# Learning from Single Changes: A Small Binder on a tRNA-Editing Enzyme

The target is Cys-tRNA(Pro)/Cys-tRNA(Cys) deacylase from Bacillota, an enzyme that removes cysteine wrongly loaded onto proline tRNA. The binder is a helical miniprotein of 66 residues. All structures and binding outcomes described here are computed predictions; none has been measured.

Target sequence: MQKTNAMRFLDDLDINYDILEYNASDGKIDGISVAEKIGYSLDMVYKTLVLKGENIFVCIVPVQEEIDLKAMAKAIKEKKVEMIHVKDILTLTGYVRGGCSPFAMKKKYPTYIQEDIILQDEIIVSGGKIGMQIKLKVEDFLKVSEAQIVDVISK

Starting binder sequence: MSKRDEFIEELDKSLRKEYGKQGLDKAIDFIIKTLRNAKSKEEFDKIARRVLLIFGKELVEEYLNQ

Modelled complex:
């Protein structure tokens, strides 16, 4: 099996995770489609968003939700934040769009996660390539991601 | 007042003291509400462990080790 940088990172830390593969050949790689294909609740599947305020940072939110950029700016005490353009994701993270893992990016960015995570036993995120998700215990995720908690989804 | 209620009150105060000025008041509200609404000791302890991992508070570790 060919391992991604995210998988190598977790292996090096002795973190247990499950690999969840899905067929991406139909081009449906959005988070809701992925959750349906792997057969897990939308509450467990999170997407990794790359944003810019004064500096680059990462926010992890449920795939079914949209980030409230004004709430995000307020949460980190910045005037304005914005999504990074899709064309810049590879350069900033080392991952392609649809395969962006929160683990083992090219640089360590400040990381935030939507507060709803404390309700879940396990989290599912990209494994670092299109067609592969990884599932791990939330407590392991919190330990290794060093994520700070926020409330930034649109209602 | 139960030991659980005392713990929740101490955690609320501790988190507000350290993180209230960092824009985390809503997240703290959510955490405290979630702990109060936990329907079993197992659920409560799981949430408390996640809080410990996010904030590193010794009082949470002490509670969990009882």
């Amino acid at each position: 099996m060919q391992k991604t940088n995210a998988m190598r990172f977790l292996d090096d830390l002795d973190i247990n995770y499950d690999i969840l593969e899905y067929n991406a050949s139909d081009g449906k790689i959005d988070g809701i489609s992925v959750a349906e294909k792997i057969g897990y609740s939308l509450d467990m599947v999170y997407k990794t968003l790359v944003l810019k305020g004064e500096n680059i940072f990462v926010c992890i939110v449920p795939v079914q939700e949209e980030i409230d950029l004004k709430a995000m700016a307020k949460a980190i005490k910045e005037k304005k934040v914005e999504m990074i353009h899709v064309k810049d994701i590879l350069t900033l993270t080392g991952y392609v769009r649809g395969g962006c893992s929160p683990f083992a990016m090219k640089k360590k960015y400040p990381t935030y996660i939507q507060e709803d995570i404390i309700l879940q036993d396990e989290i599912i995120v990209s494994g670092g390539k299109i067609g592969m998700q990884i599932k791990l215990k939330v407590e392991d995720f919190l330990k290794v991601s060093e994520a700070q908690i926020v409330d930034v989804i649109s209602k | 007042m139960s030991k659980r209620d005392e713990f929740i009150e101490e955690l609320d105060k501790s988190l507000r003291k350290e993180y209230g000025k960092q824009g985390l008041d809503k997240a703290i509200d959510f955490i405290i509400k979630t702990l109060r609404n936990a329907k079993s000791k197992e659920e409560f302890d799981k949430i408390a462990r996640r809080v410990l991992l996010i904030f590193g508070k010794e009082l949470v570790e002490e509670y969990l080790n009882q």

The starting design lays two helices and a loop against the target. From helix 2, the binder's F30 rests on the target's E115, D116, I118 and L119, while I31 meets I149 and T34 meets I118. From helix 3, L53, I54 and F55 cover L142 and I149, with L53 also touching E139. Charged residues join in: K46 pairs with D121, R49 with E139, and R50 with both of those acids. In the loop, the backbone of K21 hydrogen-bonds to K77. The target surface is therefore mixed, with oily residues lying among acidic ones.

Each trial makes one change to the template, meaning the best design so far. A variant becomes the new template only if it is predicted to bind better.

Trial 1. When I54L is introduced into the template, predicted binding to the target holds steady. I54 sits on helix 3 against the target's L142 and I149, and L54 touches the same pair. Leucine and isoleucine are equally oily and equal in size, which probably explains the tie. The template stays as it was.

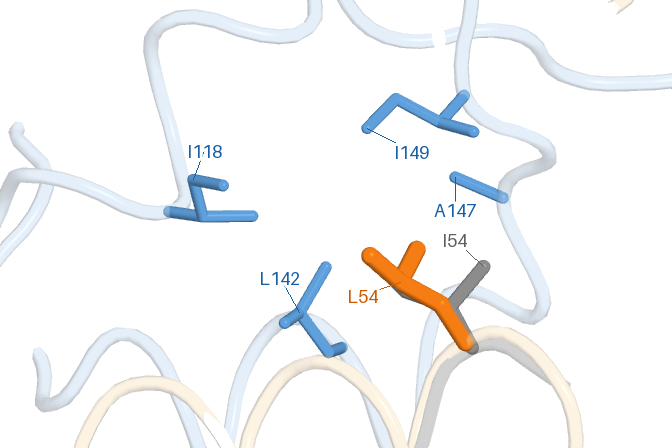
I54L, with the old side chain in gray, the new one in orange and the target's I118, L142, A147 and I149 in blue. In every panel, a dashed line is a polar contact in that particular model; a bond that most other predictions lack is treated as absent in the text.

Trial 2. The I31N variant, modelled in complex with the target, is seemingly a much weaker binder. I31, on helix 2, packs against the target's I149. With N31 the model finds no placement it can trust, so no new contacts can be read. A likely reason is that a polar side chain is a poor partner for oily I149. The template is kept.

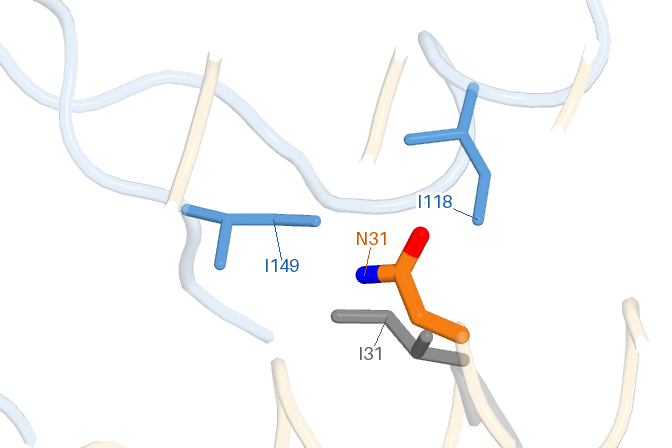
I31N, laid onto the template's pose, with the target's I118 and I149.

Trial 3. I31Y makes predicted binding much weaker. The position is the same, and so is the contact at stake, I31 against the target's I149. Tyrosine is much larger than isoleucine and carries a polar hydroxyl, and either feature may be at fault. Again the model gives no reliable pose, so the contacts cannot say which. The template does not change.

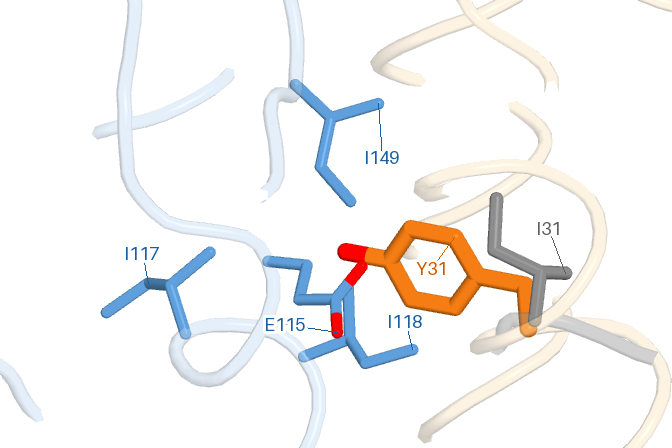
I31Y, laid onto the template's pose, with the target's E115, I117, I118 and I149.

Trial 4. Carrying F30Q, the binder is predicted to be far weaker than the template. F30 is a broad contact on helix 2, reaching the target's E115, D116, I118 and L119. Glutamine is polar and has no aromatic ring, so it probably cannot replace that oily cover over I118 and L119. The variant's pose is too uncertain to show what Q30 touches. The template remains in place.

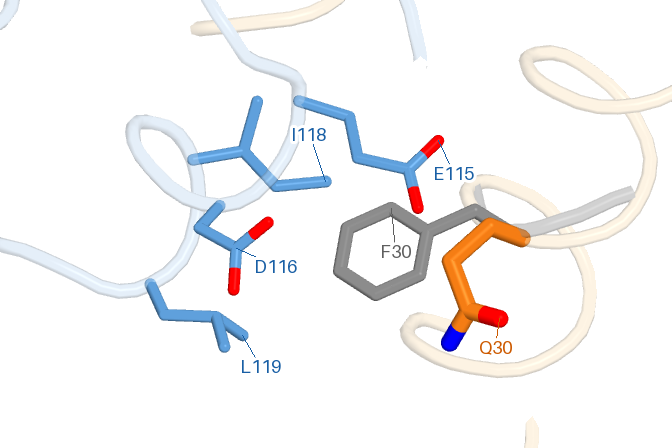
F30Q, laid onto the template's pose, with the target's E115, D116, I118 and L119.

Trial 5. As a result of L53I, predicted affinity increases. L53, on helix 3, touches the target's E139 and L142; I53 keeps both and adds K143. The two side chains match in size and oiliness and differ only in shape, so the extra contact with K143 may account for the gain. L53I is carried forward, and the template now has I53.

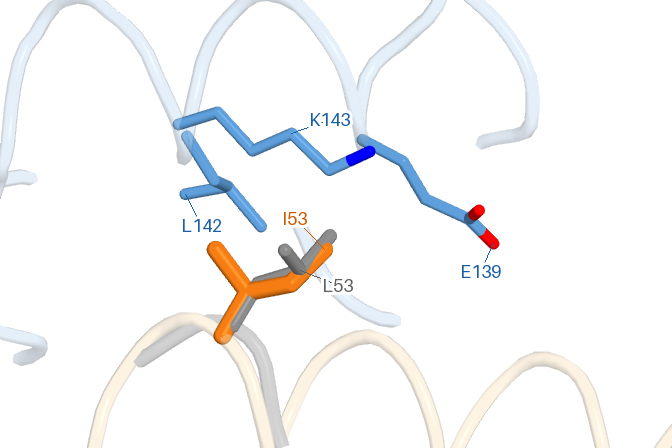
L53I, with the target's E139, L142 and K143.

Trial 6. With R49Q in place, the target is engaged about as well as by the template, according to the prediction. R49, on helix 3, both packs against the target's E139 and forms a salt bridge with it. Q49 keeps the packing but, being uncharged, loses the salt bridge. That charge pair seems to add little overall here. The template keeps R49.

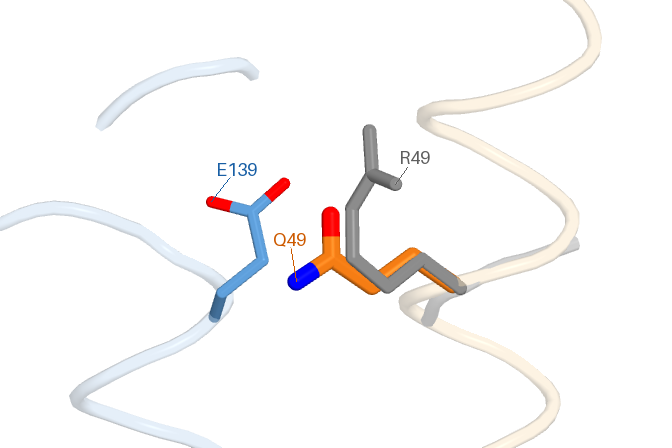
R49Q, with the target's E139.

Trial 7. When K21M is introduced into the template, predicted binding to the target improves. Residue 21 lies in the loop before helix 2, where its backbone hydrogen-bonds to the target's K77. That bond is present before and after, so the listed contacts do not explain the gain. One possibility is that removing a positive charge near the positively charged K77 helps. K21M is carried forward, joining I53.

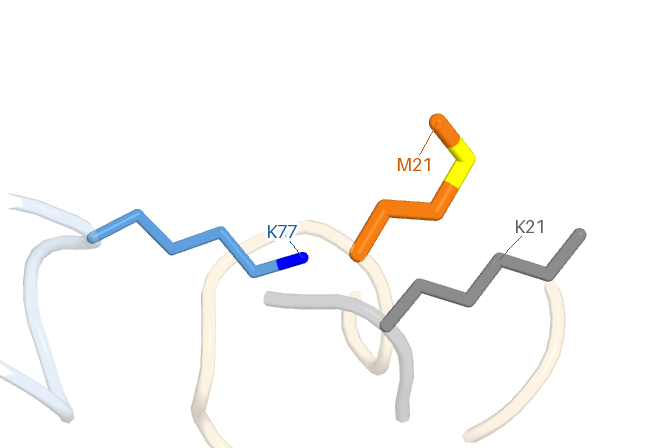
K21M, with the target's K77.

Trial 8. The I54F variant, modelled in complex with the target, is seemingly a much weaker binder. I54 packs against the target's L142 and I149, a role leucine filled equally well in the first trial. Phenylalanine is oily too, but bulkier, so size is the likelier problem. No dependable pose emerges to confirm it. The template stays.

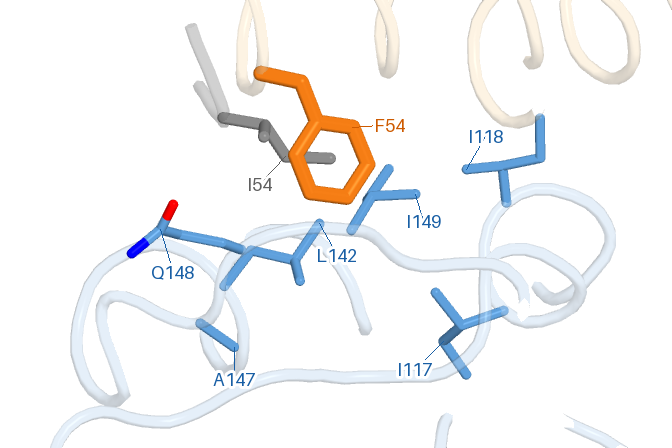
I54F, with the target's I117, I118, L142, A147, Q148 and I149.

Trial 9. A27Y makes predicted binding much weaker. A27 is a small residue on helix 2 that touches the target's I149 and V150. Tyrosine is far larger, and there may be no room for it where alanine sits close to the target. The model cannot place this variant with confidence, so that remains an inference. The template is unchanged.

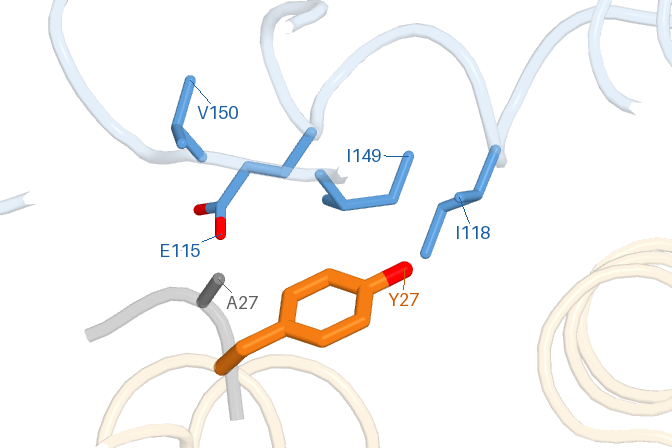
A27Y, with the target's E115, I118, I149 and V150.

Trial 10. Carrying L24Q, the binder is predicted to be no different from the template. L24, near the start of helix 2, packs against the target's Q148. Q24 makes only slight contact with Q148 and I149, while the binder's K26 gains a contact with D151. That new contact may offset the looser fit at position 24. The template keeps L24.

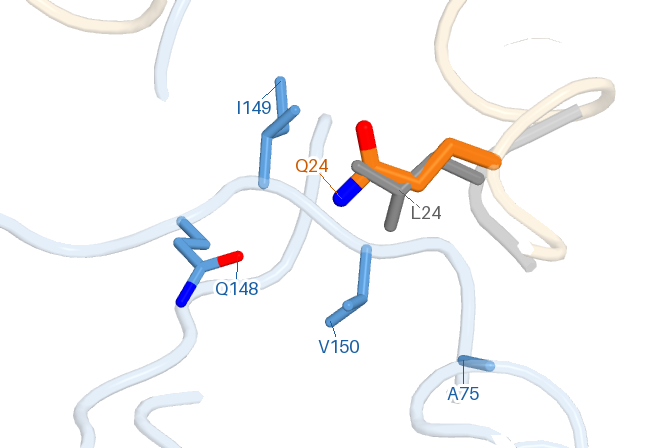
L24Q, with the target's A75, Q148, I149 and V150.

Trial 11. As a result of I47V, predicted affinity decreases sharply. I47, on helix 3, only grazes the target's I118, and V47 does the same. The contacts therefore do not explain so large a drop. Valine is one carbon smaller, and the loss might arise within the binder itself, but nothing here shows that. The template stays as it was.

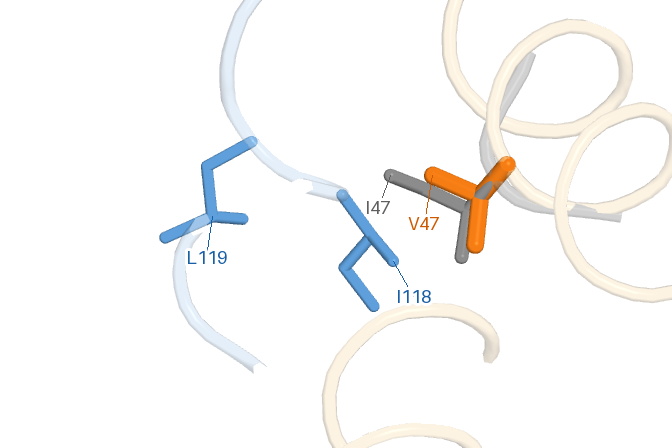
I47V, with the target's I118 and L119.

Trial 12. With I54N in place, the target is engaged far worse than by the template, according to the prediction. The contacts at stake are again those of I54 with the target's L142 and I149. Asparagine is polar, and probably a poor match for two oily neighbors. The modelled pose is not reliable enough to show where N54 goes. The template keeps I54.

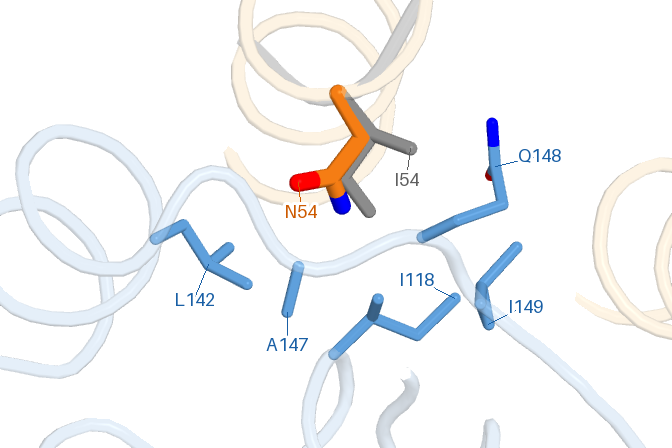
I54N, laid onto the template's pose, with the target's I118, L142, A147, Q148 and I149.

Trial 13. When R50L is introduced into the template, predicted binding to the target improves. On helix 3, the R50 side chain hydrogen-bonds to the backbone of the target's I118 and Q120, forms salt bridges with D121 and E139, and packs against I118, V138, E139 and L142. L50 gives up every polar bond but keeps all the packing. An oily side chain probably suits I118, V138 and L142 better than a charged one. R50L is carried forward, alongside I53 and M21.

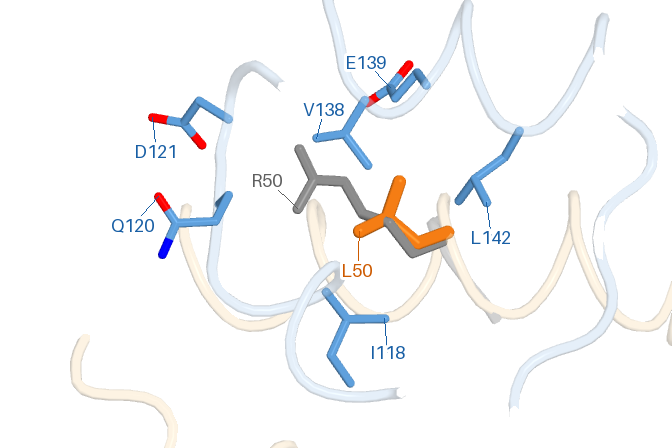
R50L, with the target's I118, Q120, D121, V138, E139 and L142.

Trial 14. The L24N variant, modelled in complex with the target, is seemingly a weaker binder. L24 packs against the target's Q148; N24 loses that contact and only brushes I149. The binder's Q22 picks up a contact with K77, which evidently does not make up the difference in the prediction. Asparagine is shorter than leucine as well as polar, so reach may matter here. The template is retained.

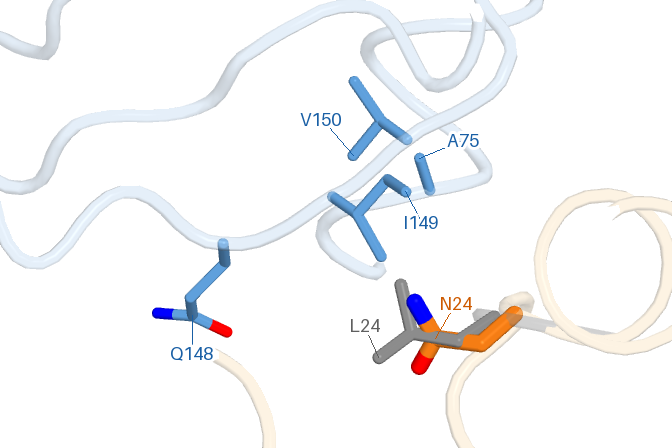
L24N, with the target's A75, Q148, I149 and V150.

Trial 15. L50V makes predicted binding much weaker. L50 covers the target's I118, V138, E139 and L142, but V50 reaches only I118 and L142. On helix 2, L24 also loses Q148, and A27 loses both I149 and V150. Valine is oily but smaller, so it probably fills too little space at this spot. The template keeps L50.

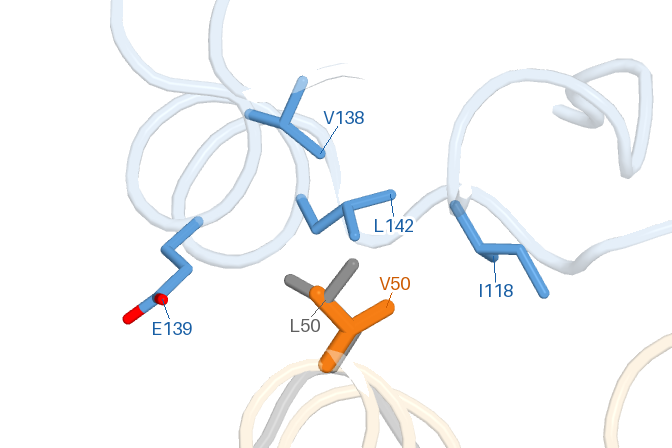
L50V, with the target's I118, V138, E139 and L142.

Trial 16. Carrying F30Y, the binder is predicted to be far weaker than the template. Y30 touches the same four target residues as F30: E115, D116, I118 and L119. The contact list thus offers no explanation. Tyrosine keeps the aromatic ring and adds a polar hydroxyl, which may be unwelcome beside oily I118 and L119. The template does not change.

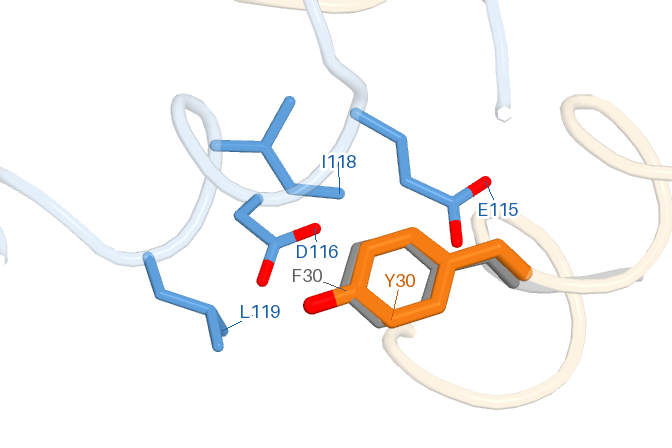
F30Y, with the target's E115, D116, I118 and L119.

Trial 17. As a result of F30K, predicted affinity decreases sharply. Lysine might seem suited to the target's acidic E115 and D116, yet F30 also covers I118 and L119, and a charged chain without a ring is probably a poor substitute there. The model offers no trustworthy pose, so any pairing with the acids is unseen. The template keeps F30.

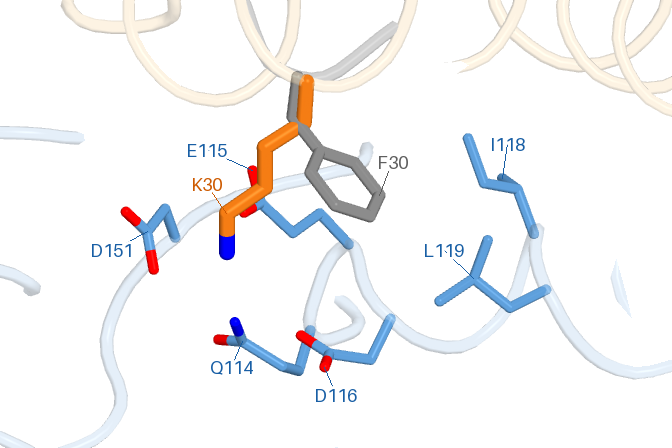
F30K, laid onto the template's pose, with the target's Q114, E115, D116, I118, L119 and D151.

Trial 18. With T34I in place, the target is engaged worse than by the template, according to the prediction. T34, on helix 2, packs against the target's I118. I34 loses that contact and only grazes L119, while the binder's F30 lets go of D116. The bulkier, oilier side chain seems to fit less well, even beside oily residues. The template stays.

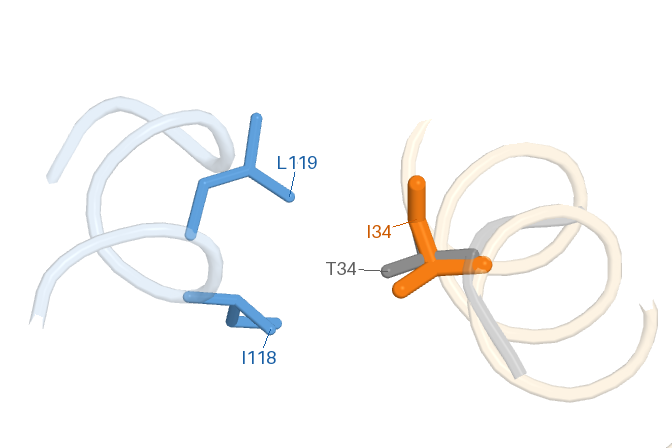
T34I, with the target's I118 and L119.

The best design overall is therefore the starting binder with K21M, R50L and L53I, and it is predicted to bind far better than the start.

Final binder sequence: MSKRDEFIEELDKSLRKEYGMQGLDKAIDFIIKTLRNAKSKEEFDKIARLVLIIFGKELVEEYLNQ

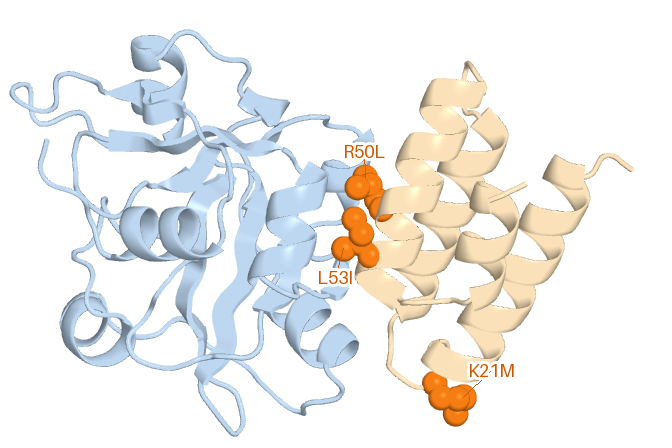
The whole final complex, with the target in pale blue, the binder in pale orange and the changed side chains as orange spheres.

What does this target want from a binder? The predictions favor an oily core of well-fitted side chains. At position 30, facing the target's I118 and L119 beside E115 and D116, they favor phenylalanine; glutamine, lysine and even tyrosine all fare much worse. At 31 and 54, which meet I149, they favor isoleucine, with leucine equally good at 54. Asparagine fails at both positions, as do the larger aromatics tried: tyrosine at 31 and phenylalanine at 54.

Position 50 favors leucine, which is long enough to cover I118, V138, E139 and L142. Arginine there makes more polar bonds yet ranks lower, and valine falls well short. Position 53 favors isoleucine over leucine.

Size matters at the edges too. Position 27 favors small alanine over tyrosine, and 34 favors threonine over isoleucine. Position 24 accepts leucine or glutamine but not asparagine, though glutamine was tried on an earlier template, before R50L.

Charge deserves caution. The salt bridge from R49 to E139 appears dispensable, while the one from K46 to D121 persists in the final model but was never tested. Methionine is favored over lysine at 21, and isoleucine over valine at 47, for reasons the contacts do not show. On this surface, then, the predictions favor fit and oiliness first, and added polar bonds only where they do not displace them.